# Reading a Binder Interface, One Change at a Time

Our target is a DUF1934 domain-containing protein from the Cyanobacteriota/Melainabacteria group.

Target sequence: MDPVSDLKKLKRSVYIDVCHTQSLNGMDPVEIEEDVEGALYQVDPQTYILAFDSDLNGRKVTTTVKVGQDTVSLVKIGDVHSRQTFAVDQWLASQFFYGGGSIVCRNFTKKLDYVLTPDGGLIEVLYELWSGDTHLGYFNLELFIR

Starting binder: PIDDFIDDMLDKFPEEMQEKILRKSKEFTEKKGLDFKELLFKVGVFVEIFGPKEEYMDKFLNAPR

Every structure and every outcome in this talk is computed by a structure prediction model; none has been measured in an assay.

## The two ends of the binder

We begin at the binder's first residue, in the loop before helix 1. The first candidate puts asparagine in place of Pro1, whose backbone hydrogen-bonds to the target's Tyr98. It scores level with the starting design, so the start remains the best design so far. Asn1 keeps that backbone bond. The contact doesn't depend on the proline ring, which probably explains the small effect.

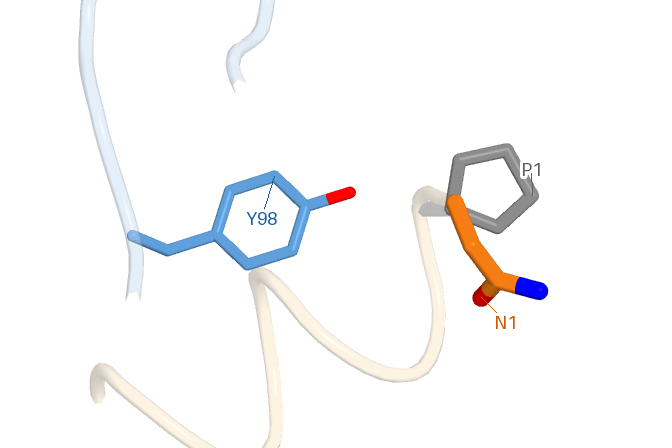
Close-up of asparagine in place of Pro1, with the old side chain in gray, the new one in orange and the target's Tyr98 in blue. Throughout, dashed lines are the polar contacts of just the one model drawn; the description keeps to bonds found in a majority of the models.

Now the other end. This candidate has lysine in place of Arg65, a loop residue that packs against the target's Asp28 and forms a salt bridge with it. Again there is no real change in predicted binding, and the start stays in place. Lys65 keeps the positive charge but makes only slight contact with Asp28. The model seems to place little weight on this salt bridge.

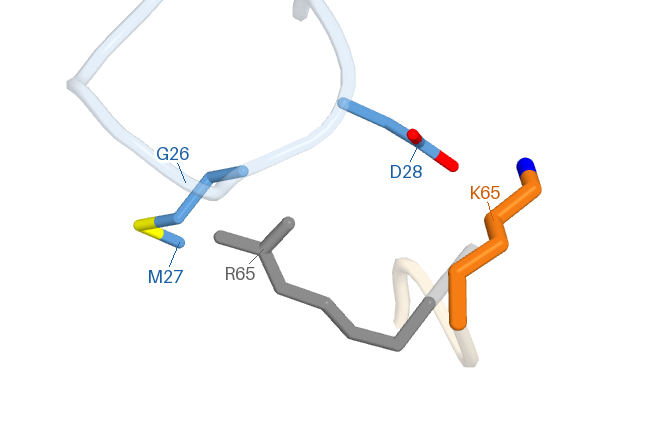
Close-up of lysine in place of Arg65, with the target's Gly26, Met27 and Asp28.

## The outer face of helix 2

Next comes glutamate in place of Met17, on helix 2. Met17 has no steady contact with the target. The candidate is predicted to bind more tightly than the start, and it becomes the best design so far. Glu17 doesn't touch the target either, so any benefit must be indirect. One possible reason is that a charged side chain suits a water-facing position better than a greasy one.

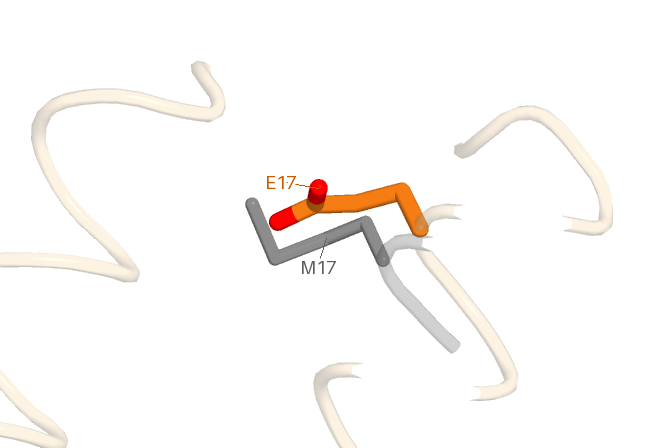
Close-up of glutamate in place of Met17, where no target residue is close enough to be drawn.

## Helix 3 and its neighbors

Three changes arrive together here, all on the design with Glu17: serine in place of Asp4, tyrosine in place of Val45, and tyrosine in place of Lys53. Asp4, on helix 1, packs on the target's Tyr98. Val45, on helix 3, packs on Phe96, and Lys53, in a loop, lies against Leu56 and Asn57. The candidate scores far below the best design so far, which is kept. The model can't settle on a placement for this binder, so there are no new contacts to interpret. Tyrosine is much bulkier than valine, which may matter at position 45, but the three changes can't be separated.

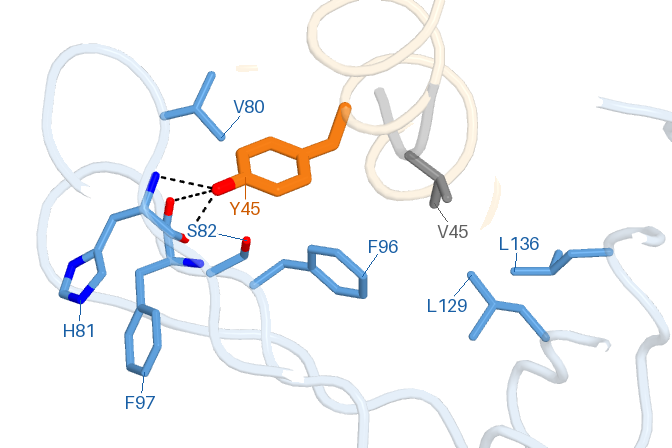
Close-up of tyrosine in place of Val45, with the target's Val80, His81, Ser82, Phe96, Phe97, Leu129 and Leu136.

The following candidate has alanine in place of Lys12, on helix 1. The Lys12 side chain hydrogen-bonds to the backbone of the target's Asp79 and packs on Val80, while its own backbone bonds to Arg59. The change is predicted to weaken binding, and the design with Glu17 stays. Ala12 keeps only the backbone bond to Arg59. Alanine is too short and nonpolar to replace the lost side-chain contacts, which likely accounts for the drop.

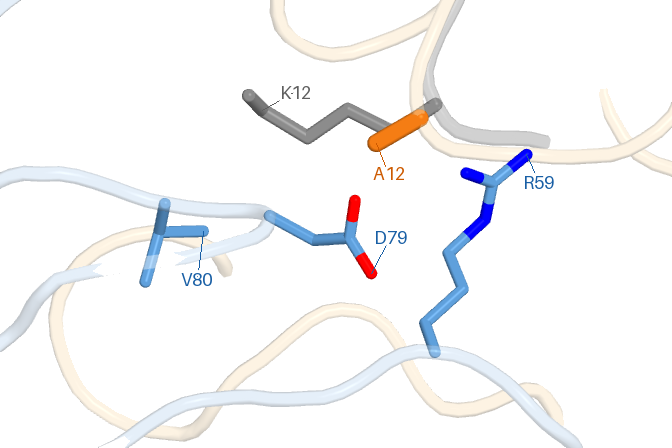
Close-up of alanine in place of Lys12, with the target's Arg59, Asp79 and Val80.

Back on helix 3, consider tryptophan in place of Ile49. The isoleucine packs between the target's Phe96 and Phe139. The result is a large predicted loss, and the change is dropped. Yet Trp49 makes plenty of contacts: it packs on His20, Tyr127, Phe139 and Leu141, and hydrogen-bonds to Lys76 and Tyr127. It gives up Phe96, however, and neighboring contacts shift too. The likely problem is size, with the big ring system disturbing a spot that suits a compact side chain.

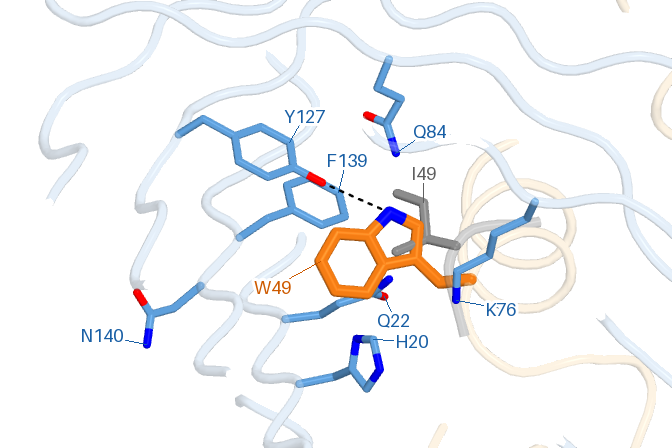
Close-up of tryptophan in place of Ile49, with the target's His20, Gln22, Lys76, Gln84, Tyr127, Phe139 and Asn140.

## The far end, revisited

Lysine in place of Arg65 now returns, this time on the design with Glu17. Here Arg65 has its salt bridge with the target's Asp28 plus a backbone hydrogen bond to the same residue. The candidate scores about even with the best design so far, which doesn't change. Lys65 has no steady contact at all. As before, losing these contacts at the chain's end appears to cost little in the model.

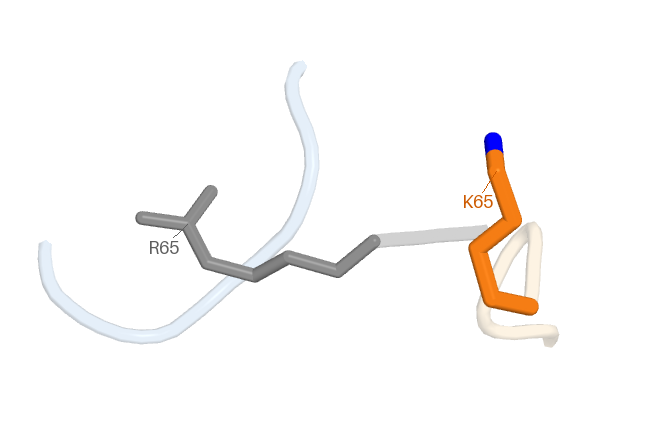
Close-up of lysine in place of Arg65, with the old binder laid onto the new pose and no target residue close enough to be drawn.

The next candidate combines serine in place of Glu55, isoleucine in place of Tyr56, and histidine in place of Pro64. Glu55 and Tyr56 sit on helix 4, where Glu55 hydrogen-bonds to the target's Asn57 and Tyr56 packs on Ile32 and Leu56. Pro64, in the closing loop, only grazes Asp28. Together the changes are predicted to bind more weakly, and none is carried forward. Ser55 loses its contact and Ile56 retains just a light touch on Ile32, while His64 gains packing on Leu24. Losing the broad tyrosine ring is one plausible cause, though the set doesn't isolate it.

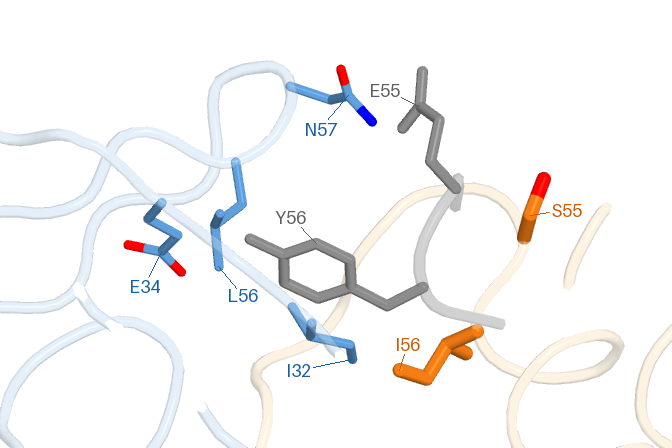
Close-up of isoleucine in place of Tyr56 and serine in place of Glu55, with the target's Ile32, Glu34, Leu56 and Asn57.

## Around the helices once more

On helix 2, we try aspartate in place of Glu16, which has no steady contact with the target. Predicted binding is essentially unchanged, and the best design so far stands. Asp16 doesn't reach the target either. The charge is the same and the side chain only slightly shorter, so a flat result is unsurprising.

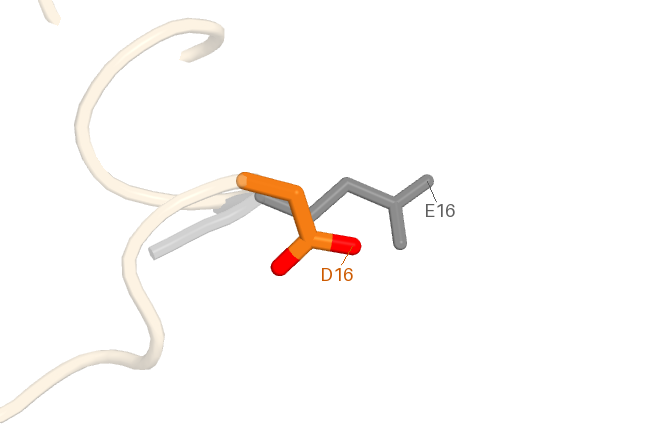
Close-up of aspartate in place of Glu16, where no target residue is close enough to be drawn.

Another trio follows: tryptophan in place of Asp8, histidine in place of Val45, and threonine in place of Phe60. Asp8, on helix 1, packs on the target's Tyr98; Val45 packs on Phe96; Phe60, on helix 4, packs on Gln22, Leu24 and Met27. This candidate scores far below the best design so far, and all three changes are set aside. Once more the model finds no placement it trusts. Both Val45 and Phe60 give way to more polar residues at greasy contacts, which may contribute, but the blame can't be divided.

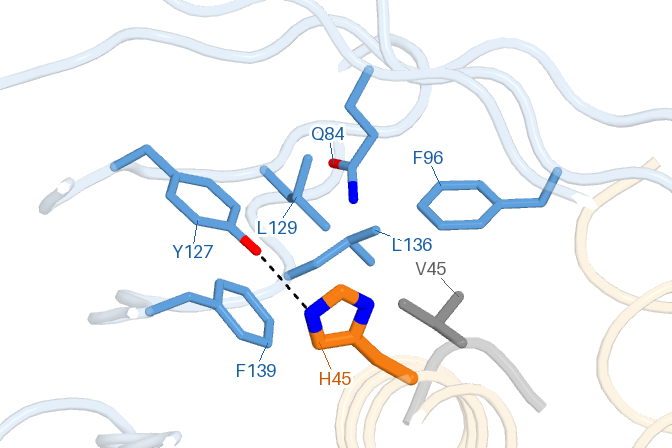
Close-up of histidine in place of Val45, with the target's Gln84, Phe96, Tyr127, Leu129, Leu136 and Phe139.

Position 49 comes up again, with phenylalanine in place of Ile49, the residue that packs on the target's Phe96 and Phe139. Predicted binding falls sharply, and isoleucine stays. Phe49 holds both of those contacts and adds packing on Gln84 and Tyr127, plus a backbone hydrogen bond to Lys76. So more contact doesn't mean a better score here. As with tryptophan, a bulky aromatic ring seems to fit poorly.

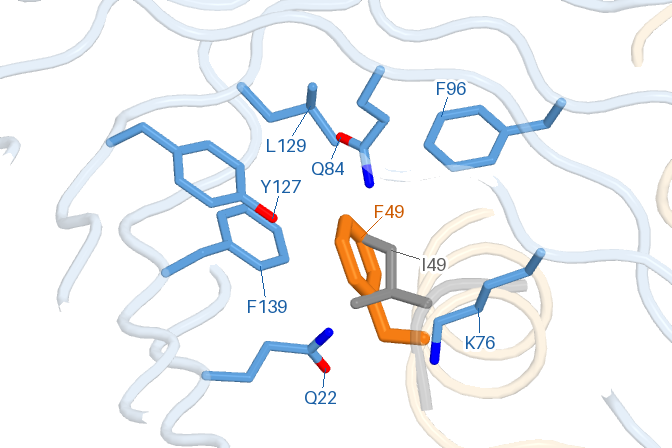
Close-up of phenylalanine in place of Ile49, with the target's Gln22, Lys76, Gln84, Phe96, Tyr127, Leu129 and Phe139.

Over on helix 2, asparagine takes the place of Lys32, a residue with no steady target contact. The candidate scores above the best design so far and replaces it, so we now carry Glu17 and Asn32. Asn32 makes no steady contact either. Some contacts shift on helix 3, with both gains and losses, and they don't explain the improvement.

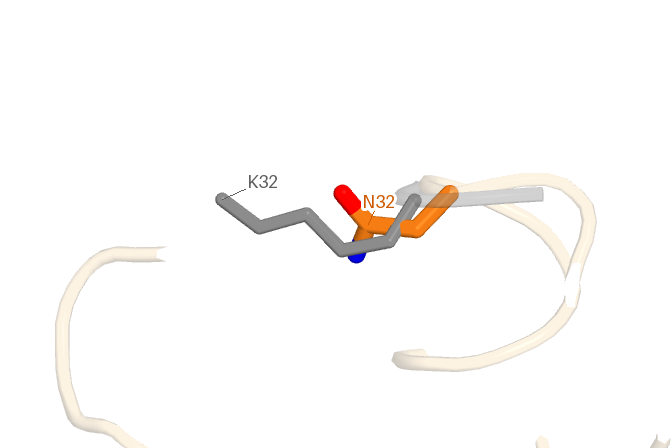
Close-up of asparagine in place of Lys32, where no target residue is close enough to be drawn.

## The polar rim

This candidate brings glutamine in place of Glu48, arginine in place of Glu54, and serine in place of Ala63. Glu48, on helix 3, packs on the target's Val80 and Phe96 and hydrogen-bonds to the backbone of His81. On helix 4, Glu54 bonds to Asn57 and forms a salt bridge with Arg59, while Ala63 brushes Val30. The combination is predicted to weaken binding and goes no further. Gln48 keeps its packing and bonds to the backbone of Phe97 instead. Arg54 loses the salt bridge and brings positive charge near the target's Arg59, a plausible but unisolated cause.

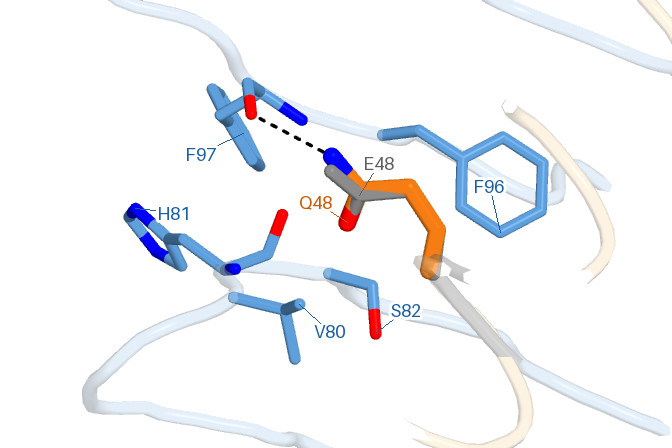
Close-up of glutamine in place of Glu48, with the target's Val80, His81, Ser82, Phe96 and Phe97.

Now take methionine in place of Glu17, lysine in place of Asn32, and arginine in place of Glu48. The first two restore the starting residues, and neither position touches the target. Glu48 has the contacts just described. The candidate scores below the best design so far, which keeps Glu17, Asn32 and Glu48. Arg48 still packs on Val80 and Phe96 and bonds to the backbone of Phe97. The drop fits the earlier predicted gains from Glu17 and Asn32, but Arg48's share is unknown.

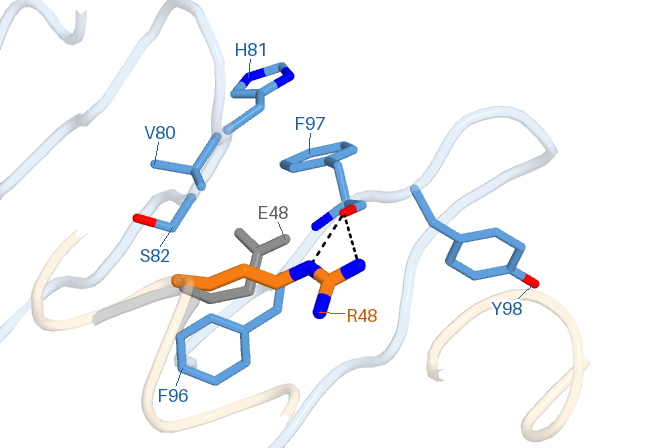
Close-up of arginine in place of Glu48, with the target's Val80, His81, Ser82, Phe96, Phe97 and Tyr98.

## Both ends and helix 3

Here we have asparagine in place of Pro1, phenylalanine in place of Leu39, and leucine in place of Pro64. Pro1 offers its backbone bond to the target's Tyr98, Leu39 on helix 3 has no steady contact, and Pro64 barely meets Met27. This set is predicted to strengthen binding, so all three changes join the best design so far. Asn1 keeps the backbone bond, Phe39 still lacks a steady contact, and Leu64 now packs on Met27. That greasy pairing may help, although the trio leaves credit unassigned.

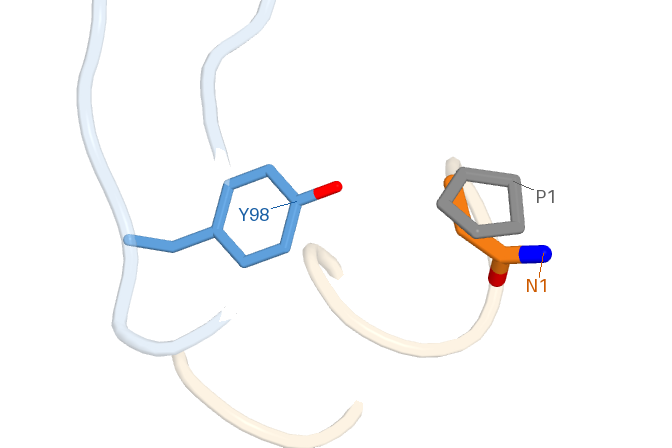
Close-up of asparagine in place of Pro1, with the target's Tyr98.

Next is tyrosine in place of Phe60, on helix 4, where the phenylalanine packs on the target's Met27. The two designs score about alike, and Phe60 stays. Tyr60 packs on Met27 too. Both side chains are aromatic and similar in size, which probably explains the match.

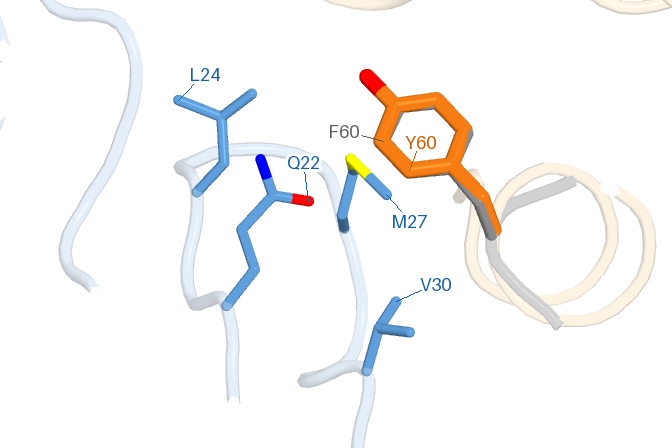
Close-up of tyrosine in place of Phe60, with the target's Gln22, Leu24, Met27 and Val30.

Returning to helix 3, glutamate goes in place of Phe46, which packs on the target's Val30. A large predicted loss follows, and the phenylalanine is retained. Glu46 packs on Gln22 and hydrogen-bonds to it, but no longer packs on Val30. A charged side chain is a poor substitute for a greasy one beside valine, the likeliest reason for the fall.

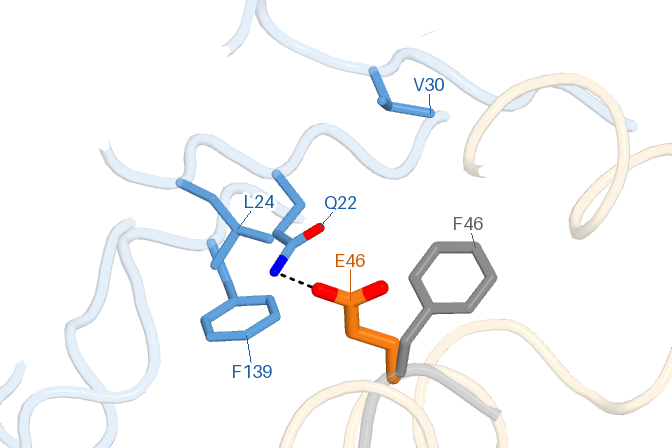
Close-up of glutamate in place of Phe46, with the target's Gln22, Leu24, Val30 and Phe139.

Another combination: tryptophan in place of Asn1, asparagine in place of Lys42, and arginine in place of Lys59. Asn1 has its backbone bond to the target's Tyr98; Lys42, on helix 3, lightly touches several residues, Leu136 among them; Lys59, on helix 4, packs on Ile32. The candidate is predicted to bind far more weakly, and none of the changes is kept. Trp1 still makes the backbone bond, Asn42 packs on Leu136, and Arg59 adds a hydrogen bond to the backbone of Glu31. These contacts don't explain so large a drop.

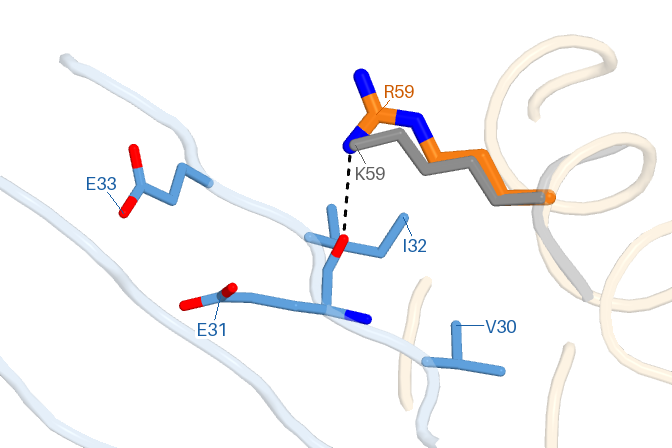
Close-up of arginine in place of Lys59, with the target's Val30, Glu31, Ile32 and Glu33.

Finally, aspartate replaces Glu48, which packs on the target's Val80 and Phe96. The score is nearly the same, so glutamate stays. Asp48 packs on the same two residues. With charge and contacts both preserved, the small effect makes sense.

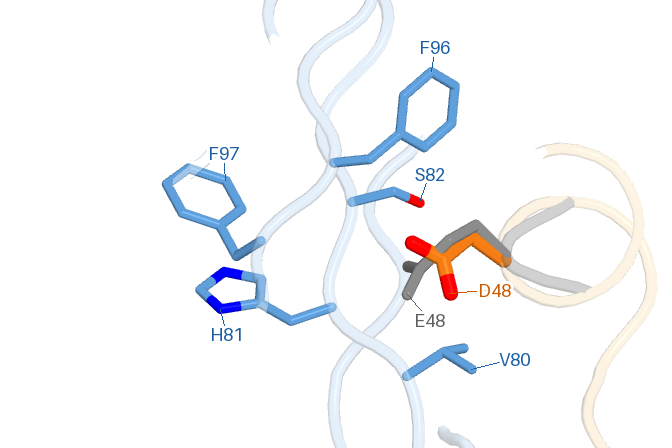
Close-up of aspartate in place of Glu48, with the target's Val80, His81, Ser82, Phe96 and Phe97.

## The whole interface

The overall best is the design carrying Asn1, Glu17, Asn32, Phe39 and Leu64, and it is predicted to bind far more tightly than the start.

Final binder: NIDDFIDDMLDKFPEEEQEKILRKSKEFTEKNGLDFKEFLFKVGVFVEIFGPKEEYMDKFLNALR

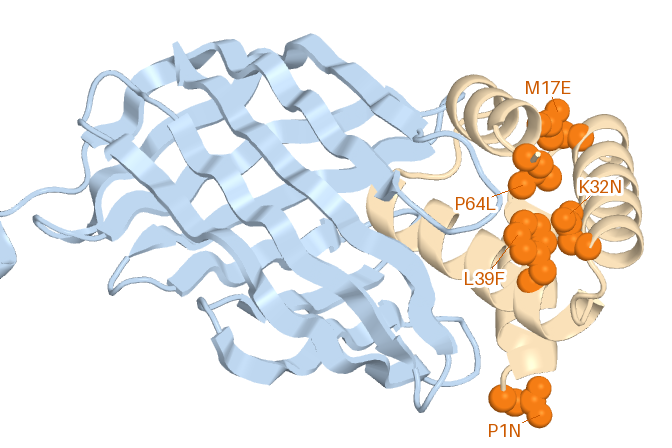
The whole final complex, with the target in pale blue, the binder in pale orange and the side chains that differ from the start as orange spheres.

So what does this target want from a binder? The predictions favor a greasy helix 3 against its strands. Position 49 does best with compact isoleucine between Phe96 and Phe139; both larger aromatics lose heavily there. Position 46 favors phenylalanine over charged glutamate. Val45 also looks worth keeping, though tyrosine and histidine were each tried only alongside other changes. Phe41 and Phe50 pack on the target as well, but were never varied.

On helix 4, position 60 accepts either phenylalanine or tyrosine near Met27; threonine appeared only in a losing combination. Tyr56 has good packing on Ile32 and Leu56, but its value is likewise not isolated.

Around the rim, the predictions favor a long, polar lysine at position 12, reaching Asp79 and Val80. Position 48 tolerates glutamate or aspartate, while glutamine and arginine remain unresolved. Keeping a negative charge at position 54, facing Arg59, is sensible but untested alone. At position 65, arginine and lysine score alike.

Lastly, look beyond direct contact. Glu17 and Asn32 each improve the predicted result without touching the target. And avoid judging a change by its contacts alone: at position 49, new contacts accompany some of the heaviest predicted losses.